# Nanobody mutations against a DUF1653 domain-containing protein

The target is a DUF1653 domain-containing protein from Candidatus Nucleicultrix amoebiphila.

Target sequence: MTVSDPEVGSIYYHYRDIKGEKPYIVRCIALREENEEPTVIYEAQYGDRLTWDRRLNDWHAVIELDGQIISRFRKA

Starting nanobody, numbered sequentially: DVQLQESGGGLVQAGGSLRLSCAASGSDVSFVLVGWWRQAPGKEREFVARIGGGGFTDLADSVKGRFTISIDSAENTLALQMNRLKPEDTAVYYCFADSGGQYWGQGTQVTVSS

A model of the two together, with the target as the first chain:
Amino acid sequence: MTVSDPEVGSIYYHYRDIKGEKPYIVRCIALREENEEPTVIYEAQYGDRLTWDRRLNDWHAVIELDGQIISRFRKA
Amino acid sequence: DVQLQESGGGLVQAGGSLRLSCAASGSDVSFVLVGWWRQAPGKEREFVARIGGGGFTDLADSVKGRFTISIDSAENTLALQMNRLKPEDTAVYYCFADSGGQYWGQGTQVTVSS
């Protein structure tokens, strides 16, 4: 069982964004300096176009919501 | 298409240990995340453990210090070592993998008796 790097350059929506009104683009994967843990660097394509970071494991997490298991971020 | 198969479940006394394994078959696919979830009767499925990029792991608070998740490179399997088991750990345990789509195993029953 092999675990690979995440997909850079793709557009994603947060699971709470049902209508897809708040797109994010993954810009890169960075490593935390203190322990080399990978983080997703992503940029909002709306509002002030802020840039965010999130642990890679947290980015790929699934959420239990109303009896369903869904991805935290879904690819456009 | 990927298929996941769990093994290693069973009945164990409280304080005991079990080791679950999950094998992937089908396409040669790399996963972005692999892990274990569990579901007790009458409850929603809950996160147990995961391993992702760089080999970094997360465990649910309820199992930290007792469970260990790993990839066995010799067997090419995902493993969950469960120590100091409690009756509250009784559940069906599901292997989970993500490769742009979600894959779930059929589940293996773990029953912890007092």

All structures are predicted, and every outcome comes from comparing modelled interfaces rather than from measurement.

## Step 1: S30A + D98N + G100N

With S30A + D98N + G100N, the modelled interface improves. In CDR3, D98 only grazes target H60, whereas neutral N98 hydrogen bonds to its backbone, plausibly because an amide can donate where a carboxylate cannot. Binder A30, like the serine, brushes target T2 and S4, and N100 makes no steady contact. No single mutation can be credited, and all three pass into the incumbent, the best design so far.

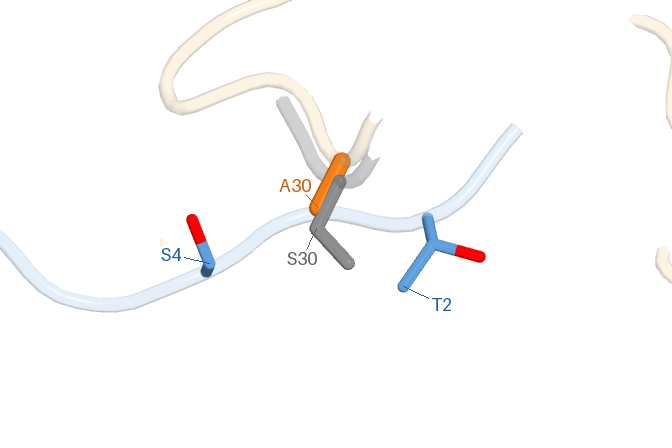
S30A beside target T2 and S4, with the old side chain gray, the new one orange and target residues blue. Here and below, any dashes link polar atoms that lie close in one sampled model; the text counts only contacts that most of the models share.

## Step 2: R50W + F96K + Q102R

R50W + F96K + Q102R scores far below the incumbent and has no reliable pose. In the incumbent, binder R50 rests on target N57, F96 on V62, and Q102 on V62 and I69. Placing positive charges against that hydrophobic patch may be costly.

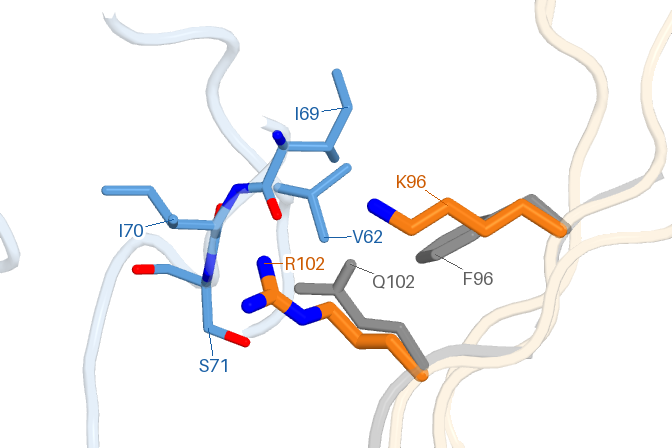
Q102R and F96K laid onto the earlier pose, near target V62, I69, I70 and S71.

## Step 3: V32A + R50L + F56E

The calculation strongly disfavors V32A + R50L + F56E and cannot place the binder with confidence. The mutations shrink V32, which packs against target H60, and replace R50 and F56, which both touch target N57. Their separate costs are unknown.

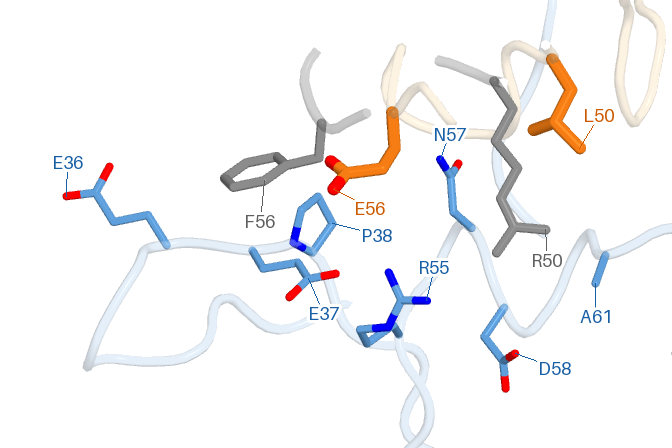
F56E and R50L near target E37, P38, R55 and N57.

## Step 4: F31L + V32Y + G54S

F31L + V32Y + G54S scores above the incumbent and replaces it. In CDR1, V32 packs only against target H60, while the larger Y32 also reaches S4 and D5. Binder L31 keeps the backbone hydrogen bond to target S4 but gives up the phenylalanine's contacts with M1 and T2. S54 in CDR2 begins to brush target D5 and P38. The tyrosine's wider reach is a plausible, though not isolated, source of the gain.

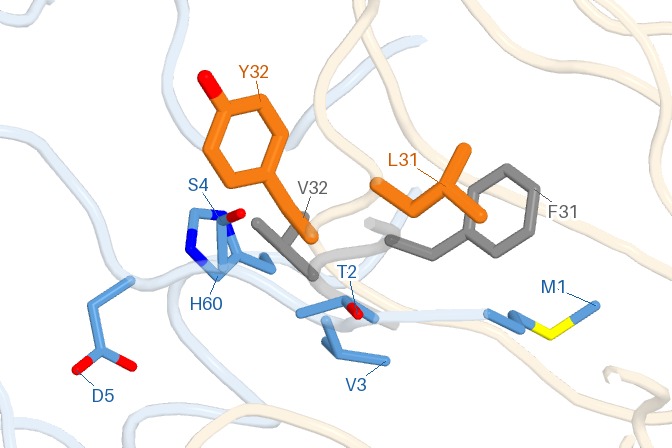
V32Y and F31L beside target M1, T2, S4, D5 and H60.

## Step 5: V29G + L33F + F56E

Under V29G + L33F + F56E, the modelled interface deteriorates sharply, leaving no dependable pose. In the incumbent, L33 lies against target N57 and H60, and F56 covers E37 and P38. Binder V29 has no steady contact, but glycine there could loosen CDR1.

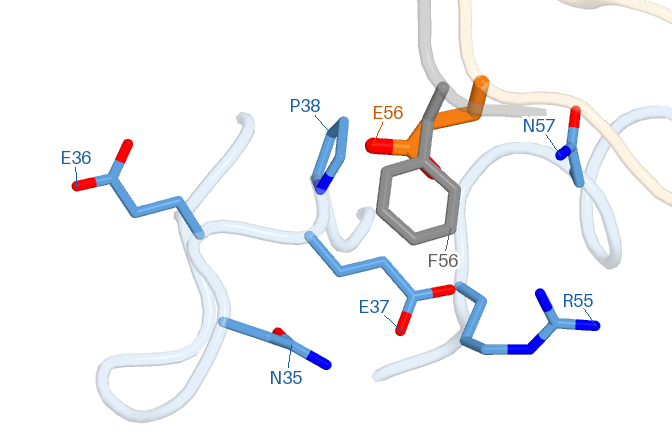
F56E near target E36, E37, P38 and N57.

## Step 6: D28T + V29G + L33F

D28T + V29G + L33F is strongly disfavored, again with an uncertain pose. Neither binder D28 nor V29 touches the target steadily. V29G and L33F recur from step 5, so suspicion falls on loop flexibility or on a ring crowding target N57 and H60.

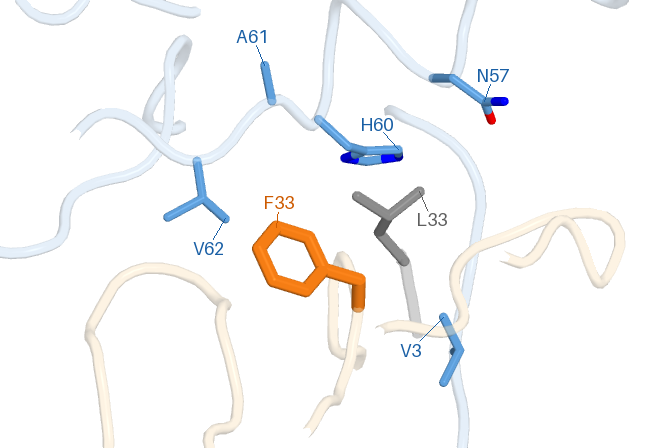
L33F near target N57, H60 and V62.

## Step 7: L31F + G53L + F56Y

L31F + G53L + F56Y scores far below the incumbent. Binder F31 regains target M1 and T2, L53 packs against V3, S4 and L56 where glycine made only glancing contact, and Y56 adds E36. Meanwhile, target N57 loses the packing of binder R50 and the backbone hydrogen bond from G52, and Y32 leaves target S4. The added bulk may displace CDR2, although the contacts do not clearly explain so large a drop.

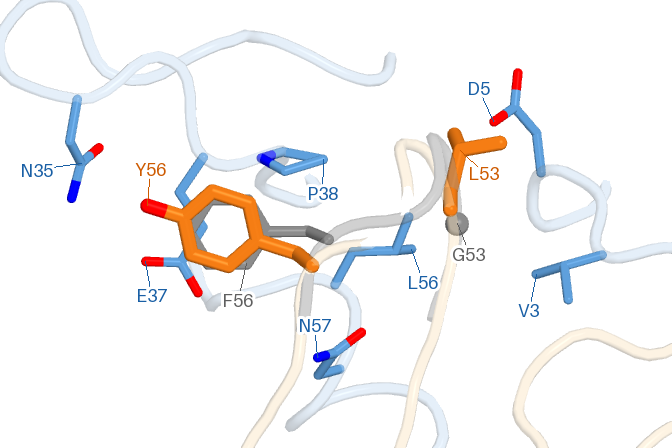
F56Y and G53L near target V3, E37, P38, L56 and N57.

## Step 8: I51Y + G52R + N98D

For I51Y + G52R + N98D, the calculation is far less favorable and yields no trustworthy pose. Large side chains replace I51, which grazes target V3 and N57, and G52, whose backbone bonds to N57. Binder position 98 also loses the amide that bonds to target S71 and the H60 backbone.

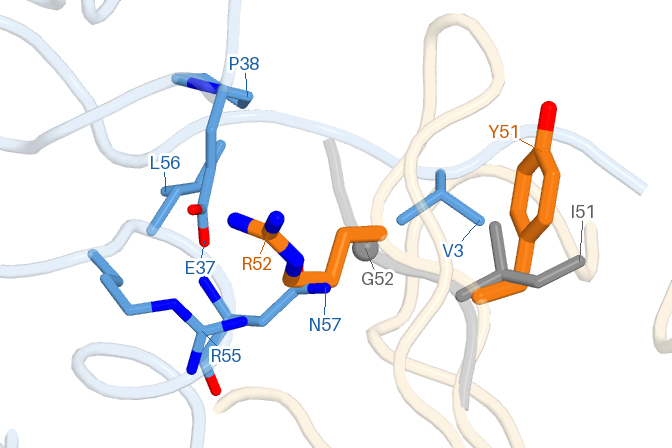
G52R and I51Y laid onto the earlier pose, near target V3, L56 and N57.

## Step 9: L33F + G52I + F56E

L33F + G52I + F56E improves the modelled interface and becomes the incumbent. Binder position 33 moves from target N57 and H60 to hydrophobic V62. I52 trades the glycine's backbone hydrogen bond for packing against target L56 and N57. E56 keeps contact with target P38 but loses its bond to N57 and sits near the like charge of E37. Elsewhere, binder Y32 shifts from target S4 and D5 toward S71, and R50 leaves the like charge of target R55.

L33F and F56E also appear in step 5, so they are tolerated in a suitable context. Either I52 accommodates them, V29G causes the earlier loss, or both.

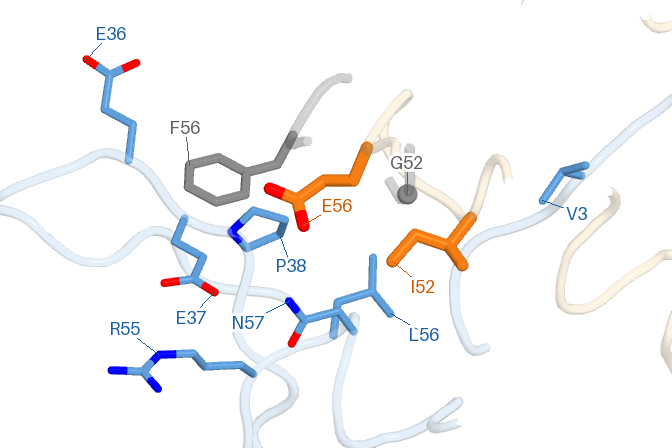
F56E and G52I near target E37, P38, L56 and N57.

## Step 10: F33Y + R50T + G53D

The modelled interface deteriorates markedly with F33Y + R50T + G53D, and the pose is unresolved. Binder R50 now bonds to the backbone of target N57 and H60 and packs against V62, a span threonine is unlikely to cover. The variant also adds a hydroxyl to the ring touching V62 and puts an acid near target D5.

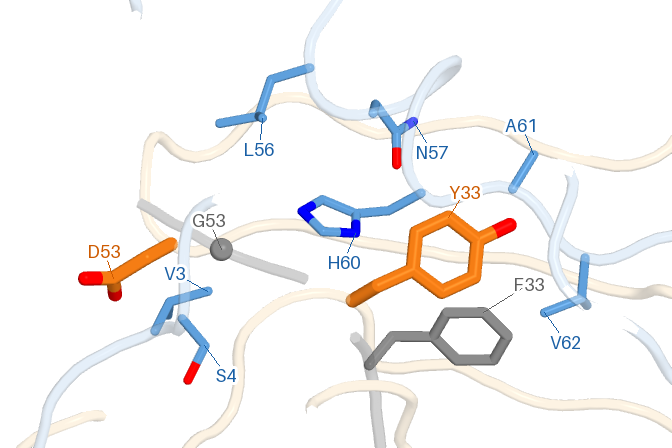
F33Y and G53D near target V3, S4, L56 and V62.

## Step 11: R50T + S54I + E56N

R50T + S54I + E56N scores well below the incumbent, without a credible pose. Binder S54 now bonds to target D5 through both backbone and side chain, and isoleucine lacks the hydroxyl. Any relief from removing the acid beside target E37 appears outweighed, perhaps by the loss of S54 and R50.

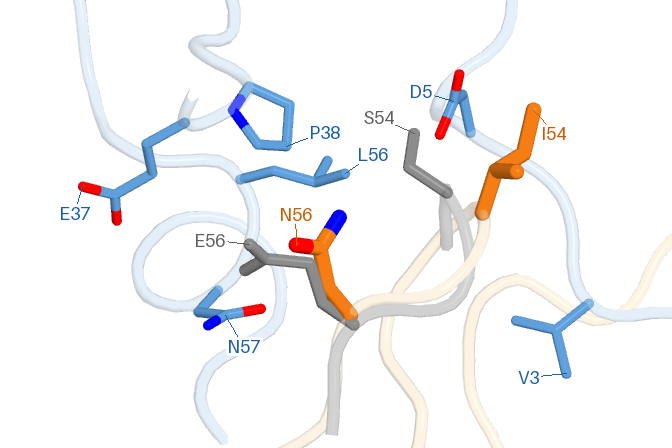
S54I and E56N near target D5, E37 and P38.

## Step 12: A30T + R50E + Q102L

A30T + R50E + Q102L is heavily disfavored, and its placement is uncertain. Binder A30 only skims the target, so the other mutations are likelier causes. Glutamate cannot donate the hydrogen bonds of R50, and leucine cannot reproduce those from Q102 to target Q68 and the I69 backbone.

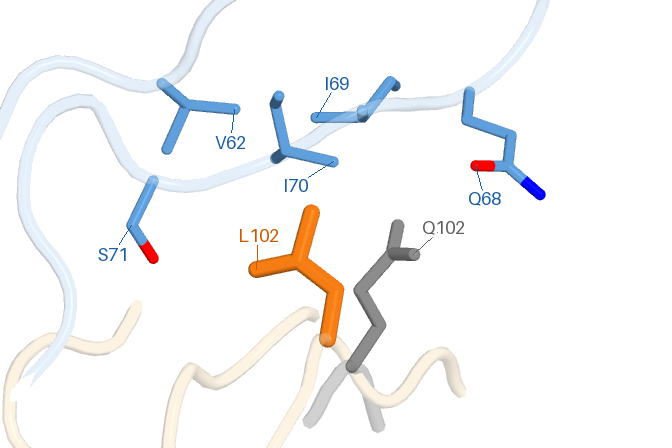
Q102L near target Q68, I69 and I70.

## Step 13: R50K + S54K + F96S

With R50K + S54K + F96S, the design scores far lower and no pose is secure. Lysine keeps the charge of binder R50 but not its broad hydrogen-bonding group. The variant also removes the serine hydroxyl at target D5 and the ring covering target I69, so charge conservation is not tested alone.

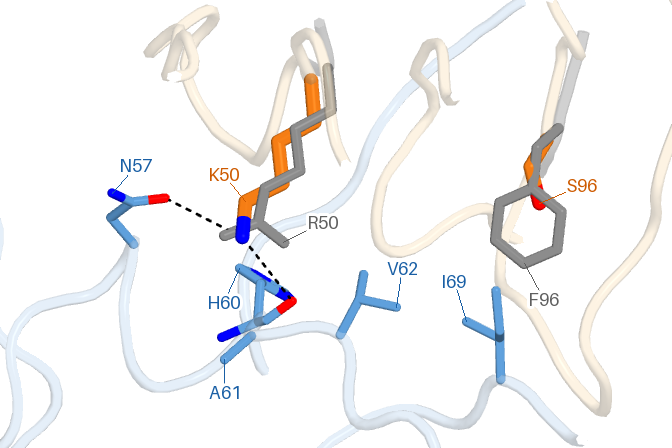
R50K and F96S near target N57, H60, V62 and I69.

## Step 14: L31F + F33N + S54R

The calculation puts L31F + F33N + S54R far behind the incumbent, with no settled pose. Binder L31 packs against target V3 and F33 against V62, a surface that asparagine should suit poorly. Arginine could pair with target D5 but may be too long for the serine's site.

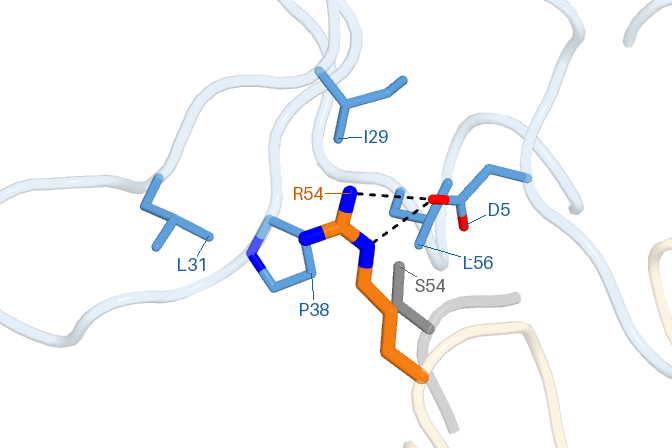
S54R near target D5, I29, L31, P38 and L56.

## Step 15: L31F + F33L + N98F

L31F + F33L + N98F causes a large deterioration, and the pose is unreliable. Binder positions 31 and 33 revert to their starting residues, which may no longer fit the altered loops. Phenylalanine also removes the amide through which N98 now bonds to the target's I69 backbone.

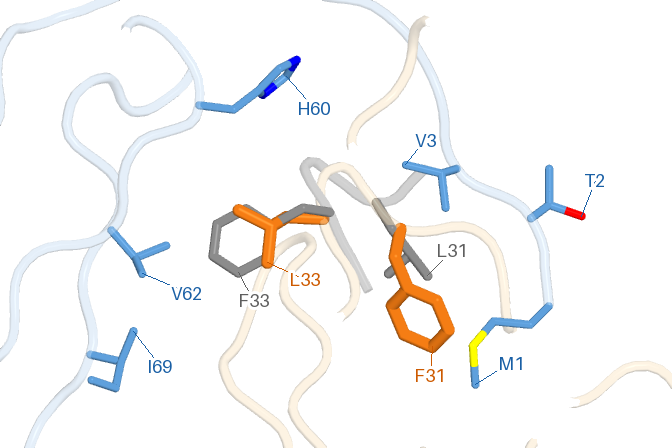
L31F and F33L near target M1, V3, H60 and V62.

## Step 16: R50T + I52K + Q102I

R50T + I52K + Q102I is strongly disfavored and cannot be placed confidently. It removes the hydrogen-bonding groups of binder R50 and Q102 and puts a charge where I52 packs against target L56. Any of these could contribute.

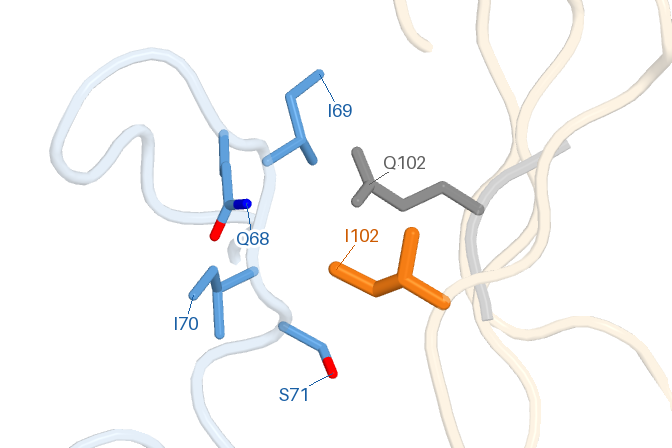
Q102I near target Q68, I69 and S71.

## Step 17: V29Y + S54A + Q102K

V29Y + S54A + Q102K scores far below the incumbent and lacks a convincing pose. Binder V29 only brushes target T2, so the contacts say little about tyrosine there. Alanine removes the hydroxyl bonded to target D5, and lysine replaces the amide at Q68 and I69. The loss occurs even with binder R50 retained.

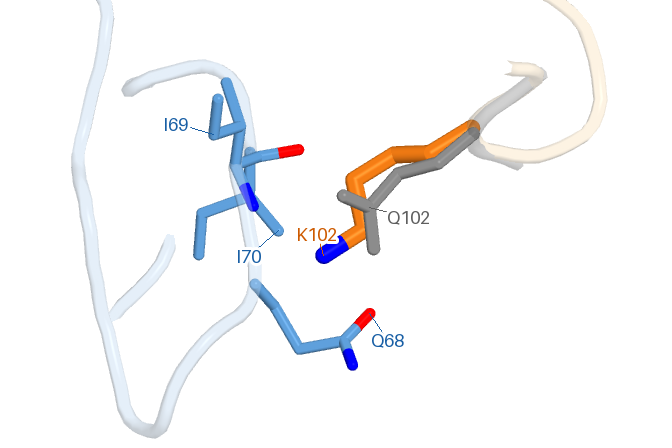
Q102K laid onto the earlier pose, near target Q68, I69 and I70.

## The resulting design

The best design is the incumbent from step 9, carrying S30A + F31L + V32Y + L33F + G52I + G54S + F56E + D98N + G100N. It scores far above the starting nanobody, and its predicted interface is confident.

Final sequence: DVQLQESGGGLVQAGGSLRLSCAASGSDVALYFVGWWRQAPGKEREFVARIIGSGETDLADSVKGRFTISIDSAENTLALQMNRLKPEDTAVYYCFANSNGQYWGQGTQVTVSS

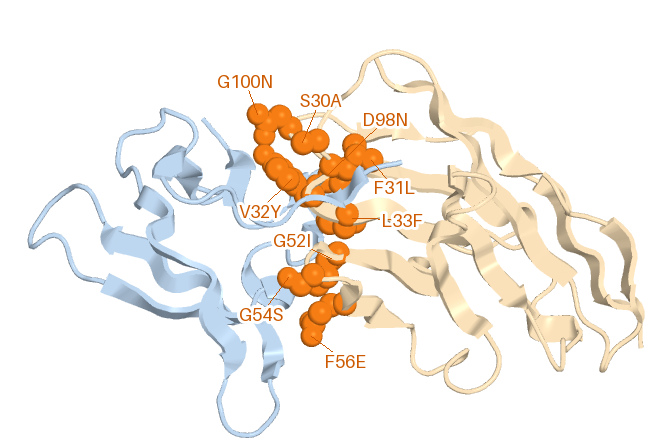
The whole final complex, with the target pale blue, the binder pale orange and side chains that differ from the start as orange spheres.

## What the predictions favor

The predictions favor hydrophobic cover on the target's exposed strands. Binder F33 and W37 cover target V62, while W37, F96 and W104 cover I69, and I52 packs against L56. At the target's N-terminus, binder A24, V34 and L78 surround M1, and L31 pairs its backbone with T2 and S4. Binder Y32 offers a large ring to target H60, S71 and R74 and bonds to the K75 backbone.

Polar contacts appear to need donors of the right length: binder R50 for the target's N57 and H60 backbone, small S54 for D5, and the amides N98, N100 and Q102 for Q68 and the I69 and K75 backbone. Binder E56 is tolerated beside target E37 but is not shown to help.

Every variant that replaces R50, Q102 or the acquired S54 is strongly disfavored, as is every one with glycine at binder position 29, a larger residue at 53, or added charge at 52 or 96. These are the changes to avoid, although each is tested only alongside other mutations.